Student: The target is UPF0225 protein E5206_04040, from Actinomycetes: MTYPDAGNCPCLSGEQYSGCCGRFHRGDAEAPTAEQLMRSRYSAFVVLDAGYLLRTWHPDTRPAGLELDPAIQWRRLDIVSTSRGGPLDSEGTVEFQAHFRHDGERGVQHETSRFVRVARRWYYLDGVVAA

The starting antibody Fv is: VH: EVQLQQSGADLVKPGASVKLSCTASGFGITNLTIHWVKQRPEQGLEWIGRINPRLGRIKYDPKFQGKATITTDTSSNTAYLQLSSLTSEDTAVYYCASGPFYSRATFDYWGQGTSVTVSS VL: DIQMTQSPASLSASVGETVTITCRASGNIKKYLAWYQQKQGKSPQLLVYSTSKLLDGVPSRFSGSGSGTQYSLKINSLQPEDFGSYYCQHYGESPVTFGGGTKLEIK

Backbone model:
């Protein structure tokens, strides 16, 4: 199933998907900050948009392929903290908790993700090295 | 990139146990699903089981129930495969393989393999 | 559990030839099928996932196809580095299983 344009954006902004993260997924706009990139990538996990995840992944750390598991039901994203990552920065971090269910069990992905800006575009670098 | 470094070759006696290790770098193992795969000489690949450290969920192929025990130690970023009551049938190369916990169960990253030889 | 039947078990071919390896699943795996290459003395490497999607860096002479229970890997214009063993793997349900393998040897 494709995610409905009029559905609430998974990032929980309160806006419709098509006018929120859908803009970034379609390529109509670029995320201007590390935090907005993180939120748009979370939304991409929810809507199963592996292409968006791959093209916003830094080339040095990007996986050679990605096939998302639809059995993971993402429930909530909490941004815990950020460091740098603003419009004038070239680096930033976003600490988050992404809540999910899988096979009836609850899980939380708690990660501090690193982001870098290259040629005016933010890319996800990694989250494992920082944790 | 994720790299999986496995423990060295092991020569063991029948009836003993062995514990193989698989240390991840580049990712914390709580971001991975860790699989173990057996390959006997000149034979194919057999899936032993997997662990999802974040969910705490372990699954084994029925053929390996009672033979294999999969555990993890997140502080050392290491997964383990313990094989018990060893026989000559357990002589094989053992691989750890992984992918992100949010991905379908393809094996994107492989360790170099650990050779286990069971001889009297 | 779904069983994978892979054929042929071995295959001899010359550089420049085109070969096809097949896998049959005992039940519908809905295109959740991967192919691996294993060179002698090395770990397996993922080549193809989701039936037909090549990992970045895999040469375009490799192609996967199939649906339902019938799948294949085609290698056009074989190169010396393509010789080794190939395995299919389904991931349509748990547990995942591998095909028996195909050893591709230089003629």
């Amino acid at each position: 199933m494709t995610y409905p344009d009029a559905g609430n954006c998974p990032c929980l902004s309160g806006e419709q998907y098509s006018g929120c993260c859908g803009r970034f997924h379609r390529g109509d706009a670029e995320a201007p900050t590390a935090e907005q990139l993180m939120r748009s990538r979370y939304s991409a996990f929810v809507v199963l948009d592996a292409g968006y995840l791959l093209r916003t992944w830094h080339p040095d750390t990007r996986p050679a392929g990605l096939e998302l598991d639809p059995a993971i039901q993402w429930r909530r994203l909490d941004i815990v903290s950020t460091s740098r990552g603003g419009p004038l920065d070239s680096e930033g971090t976003v600490e988050f908790q992404a809540h999910f269910r899988h096979d009836g069990e609850r899980g939380v992905q708690h990660e501090t993700s690193r982001f870098v800006r290259v040629a005016r575009r933010w890319y996800y670098l990694d989250g494992v090295v920082a944790a | 990139e994720v790299q999986l470094q496995q423990s060295g070759a092991d020569l063991v006696k029948p009836g003993a146990s062995v514990k193989l290790s698989c240390t991840a770098s580049g990712f914390g193992i709580t971001n991975l699903t860790i699989h173990w795969v057996k390959q006997r000489p000149e034979q194919g690949l057999e899936w032993i089981g997997r662990i999802n450290p974040r969910l705490g969920r372990i699954k084994y192929d029925p053929k390996f129930q009672g033979k294999a025990t999969i555990t993890t130690d997140t502080s050392s970023n290491t997964a383990y495969l313990q094989l018990s009551s060893l026989t000559s049938e357990d002589t094989a190369v053992y691989y750890c393989a992984s992918g992100p916990f949010y991905s379908r169960a393809t094996f994107d990253y492989w360790g170099q393999g650990t050779s286990v030889t069971v001889s009297s | 559990d779904i069983q994978m039947t892979q054929s042929p078990a071995s295959l001899s071919a010359s550089v420049g030839e085109t070969v096809t390896i097949t896998c049959r699943a005992s039940g519908n795996i809905k295109k959740y099928l991967a192919w691996y290459q294993q060179k002698q003395g090395k770990s397996p490497q993922l080549l193809v996932y989701s039936t037909s999607k090549l990992l970045d860096g895999v040469p375009s002479r490799f192609s996967g196809s199939g649906s339902g229970t019938q799948y294949s890997l085609k290698i056009n214009s074989l190169q010396p580095e393509d010789f080794g063993s190939y395995y299919c793997q389904h991931y349509g349900e748990s547990p995942v299983t591998f095909g028996g393998g195909t050893k591709l040897e230089i003629k």

Tutor: All structures and effects on binding here are computed predictions, presumably sensible guesses but not measurements.

Student: Numbering each chain sequentially, what happens with VH Y102W and VL Y49W?

Tutor: VH Tyr102 lies against target Phe45 and Leu66 and shares a backbone hydrogen bond with Asp69. VL Tyr49 covers target Gly65 to Glu67 and bonds to Leu66's backbone. The pair scores far below the start, our reference. No reliable pose emerges; either tryptophan may be too bulky.

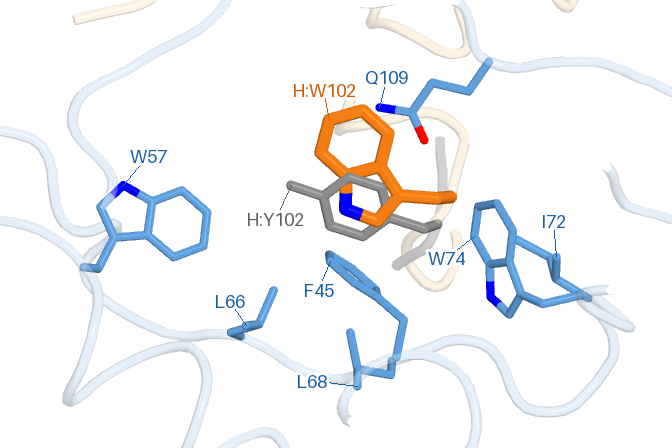
VH Y102W near target Phe45 and Leu66, with the old side chain gray, the new one orange and target residues blue. Each close-up shows one of several predicted models, with close polar atoms joined by dashes; the discussion ignores those that don't recur across predictions.

Student: What about VH L55A with VH Y102Q?

Tutor: VH Leu55 touches target Phe100 and His102, while VH Tyr102 meets Phe45 and Leu66. This also scores far below the reference, with no dependable pose. Lost hydrophobic surface is a plausible cause, though neither substitution is isolated.

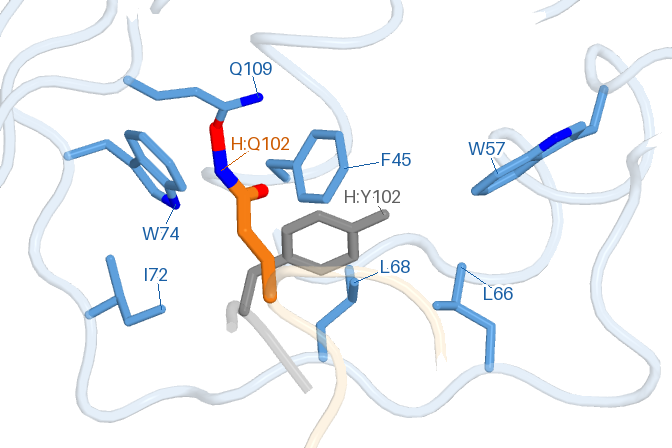
VH Y102Q near target Phe45 and Leu66.

Student: And VL S50R with VL Y91H?

Tutor: Both original residues hydrogen-bond to target Glu67, and the tyrosine also rests against it. The step lands far below the reference, its pose uncertain. Positive charge might seem to suit a glutamate, but well-placed hydroxyls may matter more.

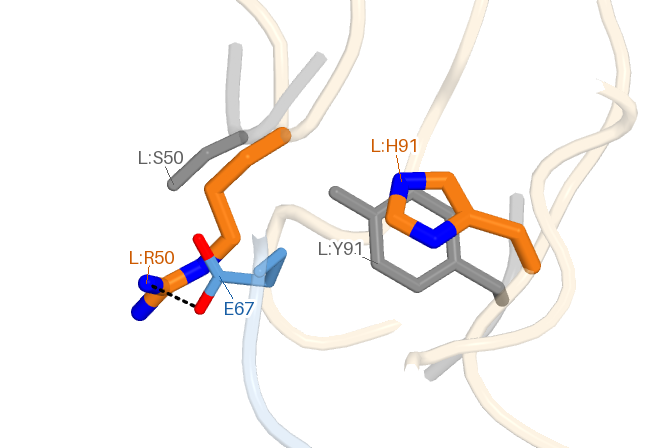
VL S50R and Y91H beside target Glu67.

Student: What does VH S103H do?

Tutor: Ser103 only grazes the target loop from Leu66 to Asp69. Histidine scores far below the reference. It reaches target Phe45, Leu68 and Trp74 and bonds backbone to backbone with Asp69, but in a different pose, suggesting that the ring doesn't fit the original arrangement.

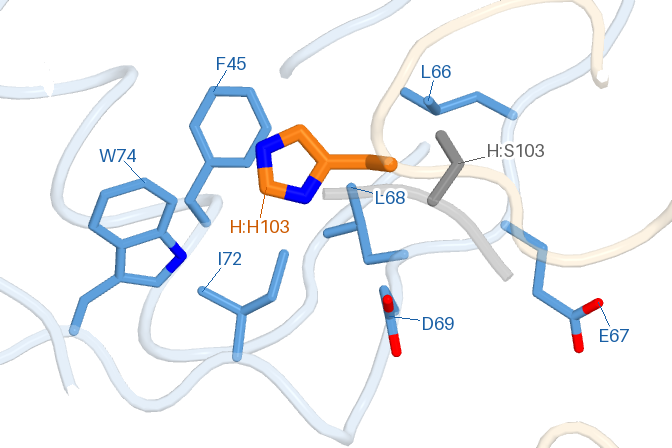
VH S103H among target Phe45, Leu68, Asp69 and Trp74.

Student: How about VH S103T with VH D108Q?

Tutor: Ser103 skims that loop, and Asp108 has no lasting target contact. Together the substitutions score above the reference and are carried forward. Thr103 packs against target Glu67, and Gln108 hydrogen-bonds to the backbone of target Ala64 and Gly65, although some packing elsewhere is lost. Threonine adds just a methyl group, and glutamine can donate hydrogen bonds where aspartate cannot; either may help.

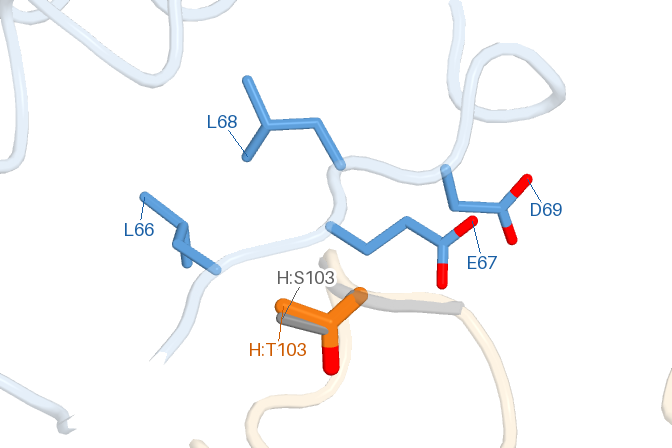
VH S103T beside target Leu66 to Asp69.

Student: From that new reference, what does VL D56V do?

Tutor: Asp56 rests on target Ala64, and their backbones share a hydrogen bond. Valine scores level with the reference and isn't kept. Both interactions persist, so the backbone probably matters more than the charge.

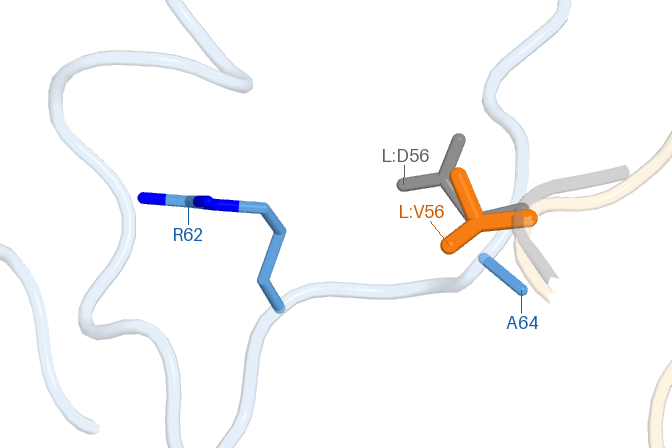
VL D56V near target Arg62 and Ala64.

Student: And next door, VL L55R?

Tutor: VL Leu55 also touches target Ala64. The substitution scores below the reference. Arginine keeps that contact, so the contacts don't explain the drop.

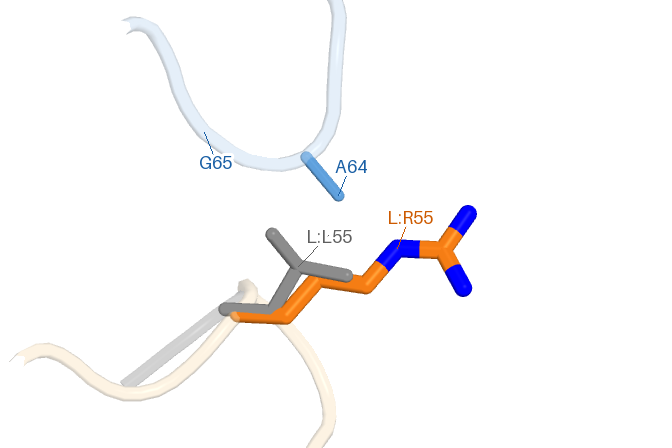
VL L55R near target Ala64 and Gly65.

Student: What happens with VH F101I?

Tutor: Phe101 nestles among target Ile72, Trp74, Phe100 and Gln109. With isoleucine, the design falls far below the reference. The new residue makes no consistent contact, and the pose shifts. This largely hydrophobic patch seems to need the reach and flat face of a ring.

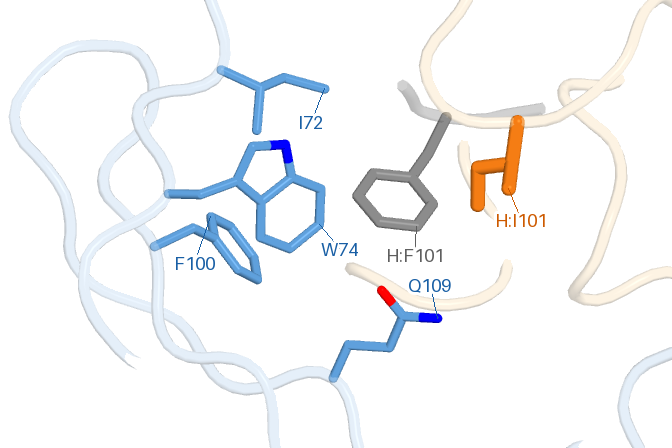
VH F101I with target Ile72, Trp74, Phe100 and Gln109.

Student: What about VH Y102A?

Tutor: In the reference, Tyr102 contacts target Phe45 and the backbone of Asp69. Alanine scores far below it. Both contacts survive, but VH Phe101 loses target Ile72, and VH Arg54 loses its packing against target Val108. The tyrosine ring probably fills space and steadies its neighbours.

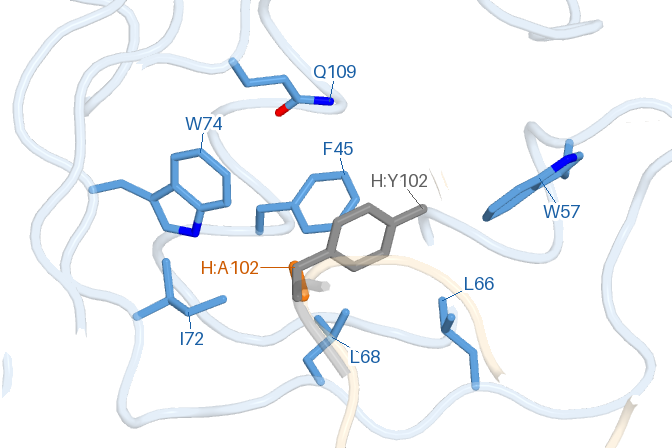
VH Y102A near target Phe45, Leu68 and Ile72.

Student: And VH R104K with VH Q108L?

Tutor: Arg104 bonds to target Glu67 through their backbones and lies along Glu67, Asp69 and Pro70; Gln108 bonds to target Ala64 and Gly65. The result is about even with the reference, which stays. Lys104 holds only Glu67 and Leu108 loses the hydrogen bonds, but VL Tyr49 and Ser50 gain bonds to target Leu66 and Glu67 respectively, perhaps compensating.

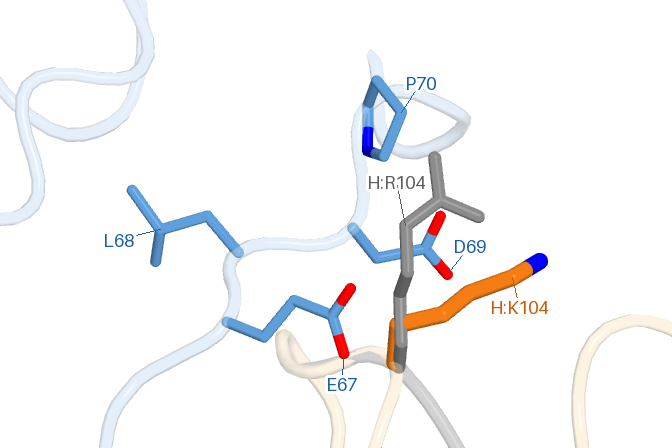
VH R104K along target Glu67 to Pro70.

Student: How do VL Y32W and VL Y49F fare?

Tutor: Tyr32 now just brushes target Glu67, while Tyr49 sits against Gly65 and Glu67. They score about the same as the reference and aren't adopted. Trp32 packs against Glu67, and Phe49 preserves the tyrosine's contacts, suggesting that its hydroxyl is dispensable here.

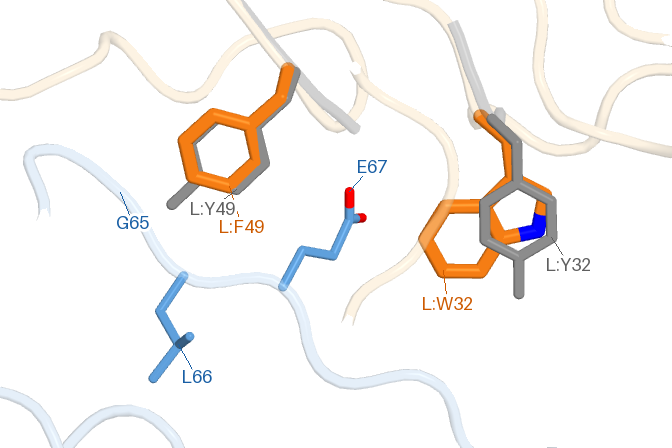
VL Y49F and Y32W beside target Gly65 to Glu67.

Student: What about VH N31K with VH R104Y?

Tutor: Asn31 lightly touches target Gln109, Glu111 and Val129, and Arg104 follows the target's Glu67 loop. This step scores below the reference. Yet Lys31 gains a salt bridge to target Glu111 and a hydrogen bond to Tyr124, while Tyr104 keeps the loop contacts and adds Leu68. VH Phe101 loses target Gln109, which might contribute, but the cause is unclear.

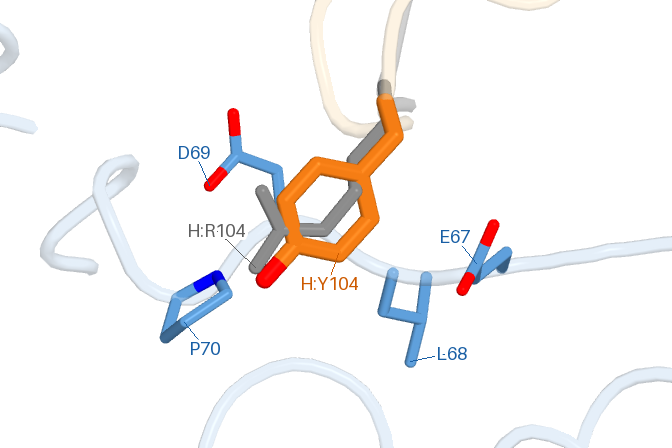
VH R104Y along target Glu67 to Pro70.

Student: What does VH F101P do?

Tutor: It removes the ring lying among target Ile72, Trp74, Phe100 and Gln109. The design scores far below the reference. Proline merely grazes target Phe45. As with isoleucine, losing the aromatic packing is the likely cost, and proline may also reshape the loop.

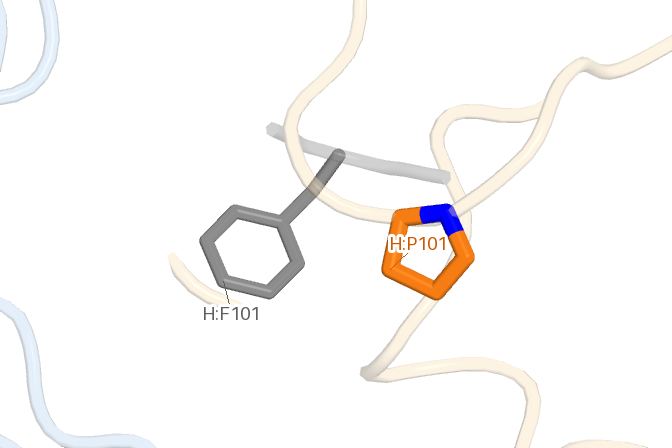
VH F101P, with the old binder laid onto the new pose.

Student: And VH P100F?

Tutor: Pro100 has no stable contact with the target. Phenylalanine scores above the reference, and this design takes its place. The ring packs against target Trp57 and Pro63, plausibly covering hydrophobic surface that was unused. VH Phe27 also gains target Tyr124 and Asp126, and VH Asn31 gains a hydrogen bond to target Gln109.

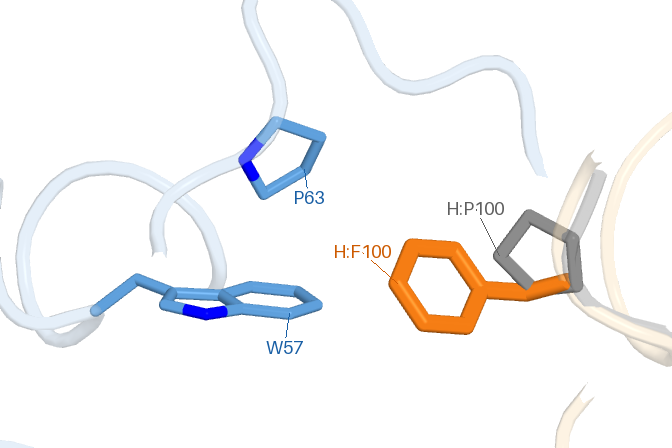
VH P100F beside target Trp57 and Pro63.

Student: What happens with VH N31L?

Tutor: Asn31 now hydrogen-bonds to target Gln109 and Glu111. Leucine scores on a par with the reference, so asparagine stays. It lies against those same residues and Gly127, apparently trading hydrogen bonds for comparable packing.

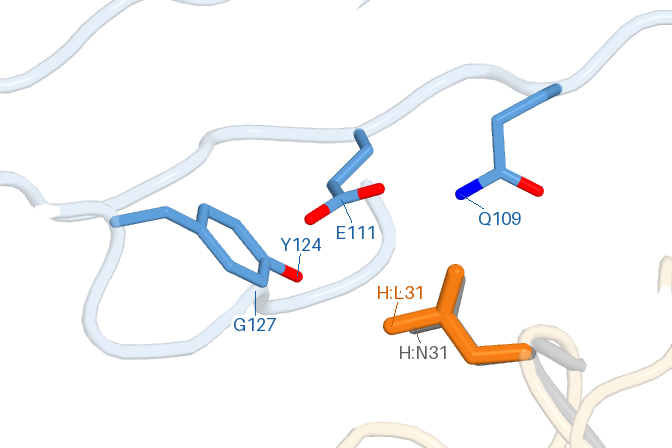
VH N31L near target Gln109, Glu111 and Gly127.

Student: And VH G28S?

Tutor: Gly28 makes only glancing contact with target Gly127 and Val129. Serine scores level with the reference and isn't retained. It just skims those residues and Glu111, probably too peripheral to matter.

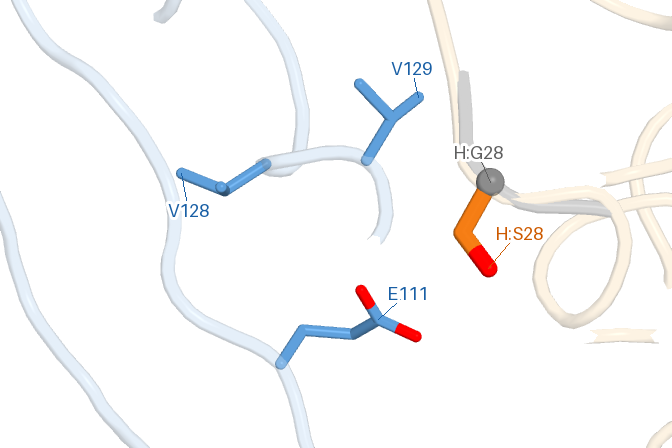
VH G28S near target Glu111, Val128 and Val129.

Student: Which design is best overall?

Tutor: The one carrying VH P100F, S103T and D108Q, which scores far above the start and has a confidently predicted interface: VH: EVQLQQSGADLVKPGASVKLSCTASGFGITNLTIHWVKQRPEQGLEWIGRINPRLGRIKYDPKFQGKATITTDTSSNTAYLQLSSLTSEDTAVYYCASGFFYTRATFQYWGQGTSVTVSS VL: DIQMTQSPASLSASVGETVTITCRASGNIKKYLAWYQQKQGKSPQLLVYSTSKLLDGVPSRFSGSGSGTQYSLKINSLQPEDFGSYYCQHYGESPVTFGGGTKLEIK

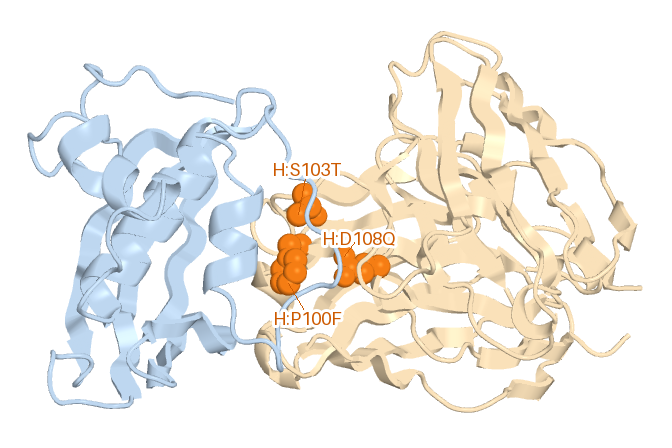
The whole final complex, with the target pale blue, the binder pale orange and side chains that differ from the start as orange spheres.

Student: So what does this target want from a binder?

Tutor: The predictions favor a run of aromatic residues in CDR-H3: VH Phe100 on target Trp57 and Pro63, VH Phe101 among target Ile72, Trp74, Phe100 and Gln109, and VH Tyr102 on target Phe45 and Leu68.

They also favor hydrogen bonds along the target backbone from Ala64 to Asp69, supplied by the backbones of VH Tyr102, VH Arg104 and VL Asp56, and by VH Gln108. That glutamine and the compact VH Thr103 are supported only as a pair. VL Tyr91 offers target Glu67 a hydrogen bond, and tyrosine or phenylalanine appears to suit VL 49.

There seems to be some freedom at VH 28, VH 31 and VL 56. The predictions disfavor removing the rings at VH 101 or 102, histidine at VH 103 and arginine at VL 55. They also count against the paired tryptophans at VH 102 and VL 49, and against VL S50R with Y91H. Extra contacts, even a salt bridge, don't ensure better predicted binding.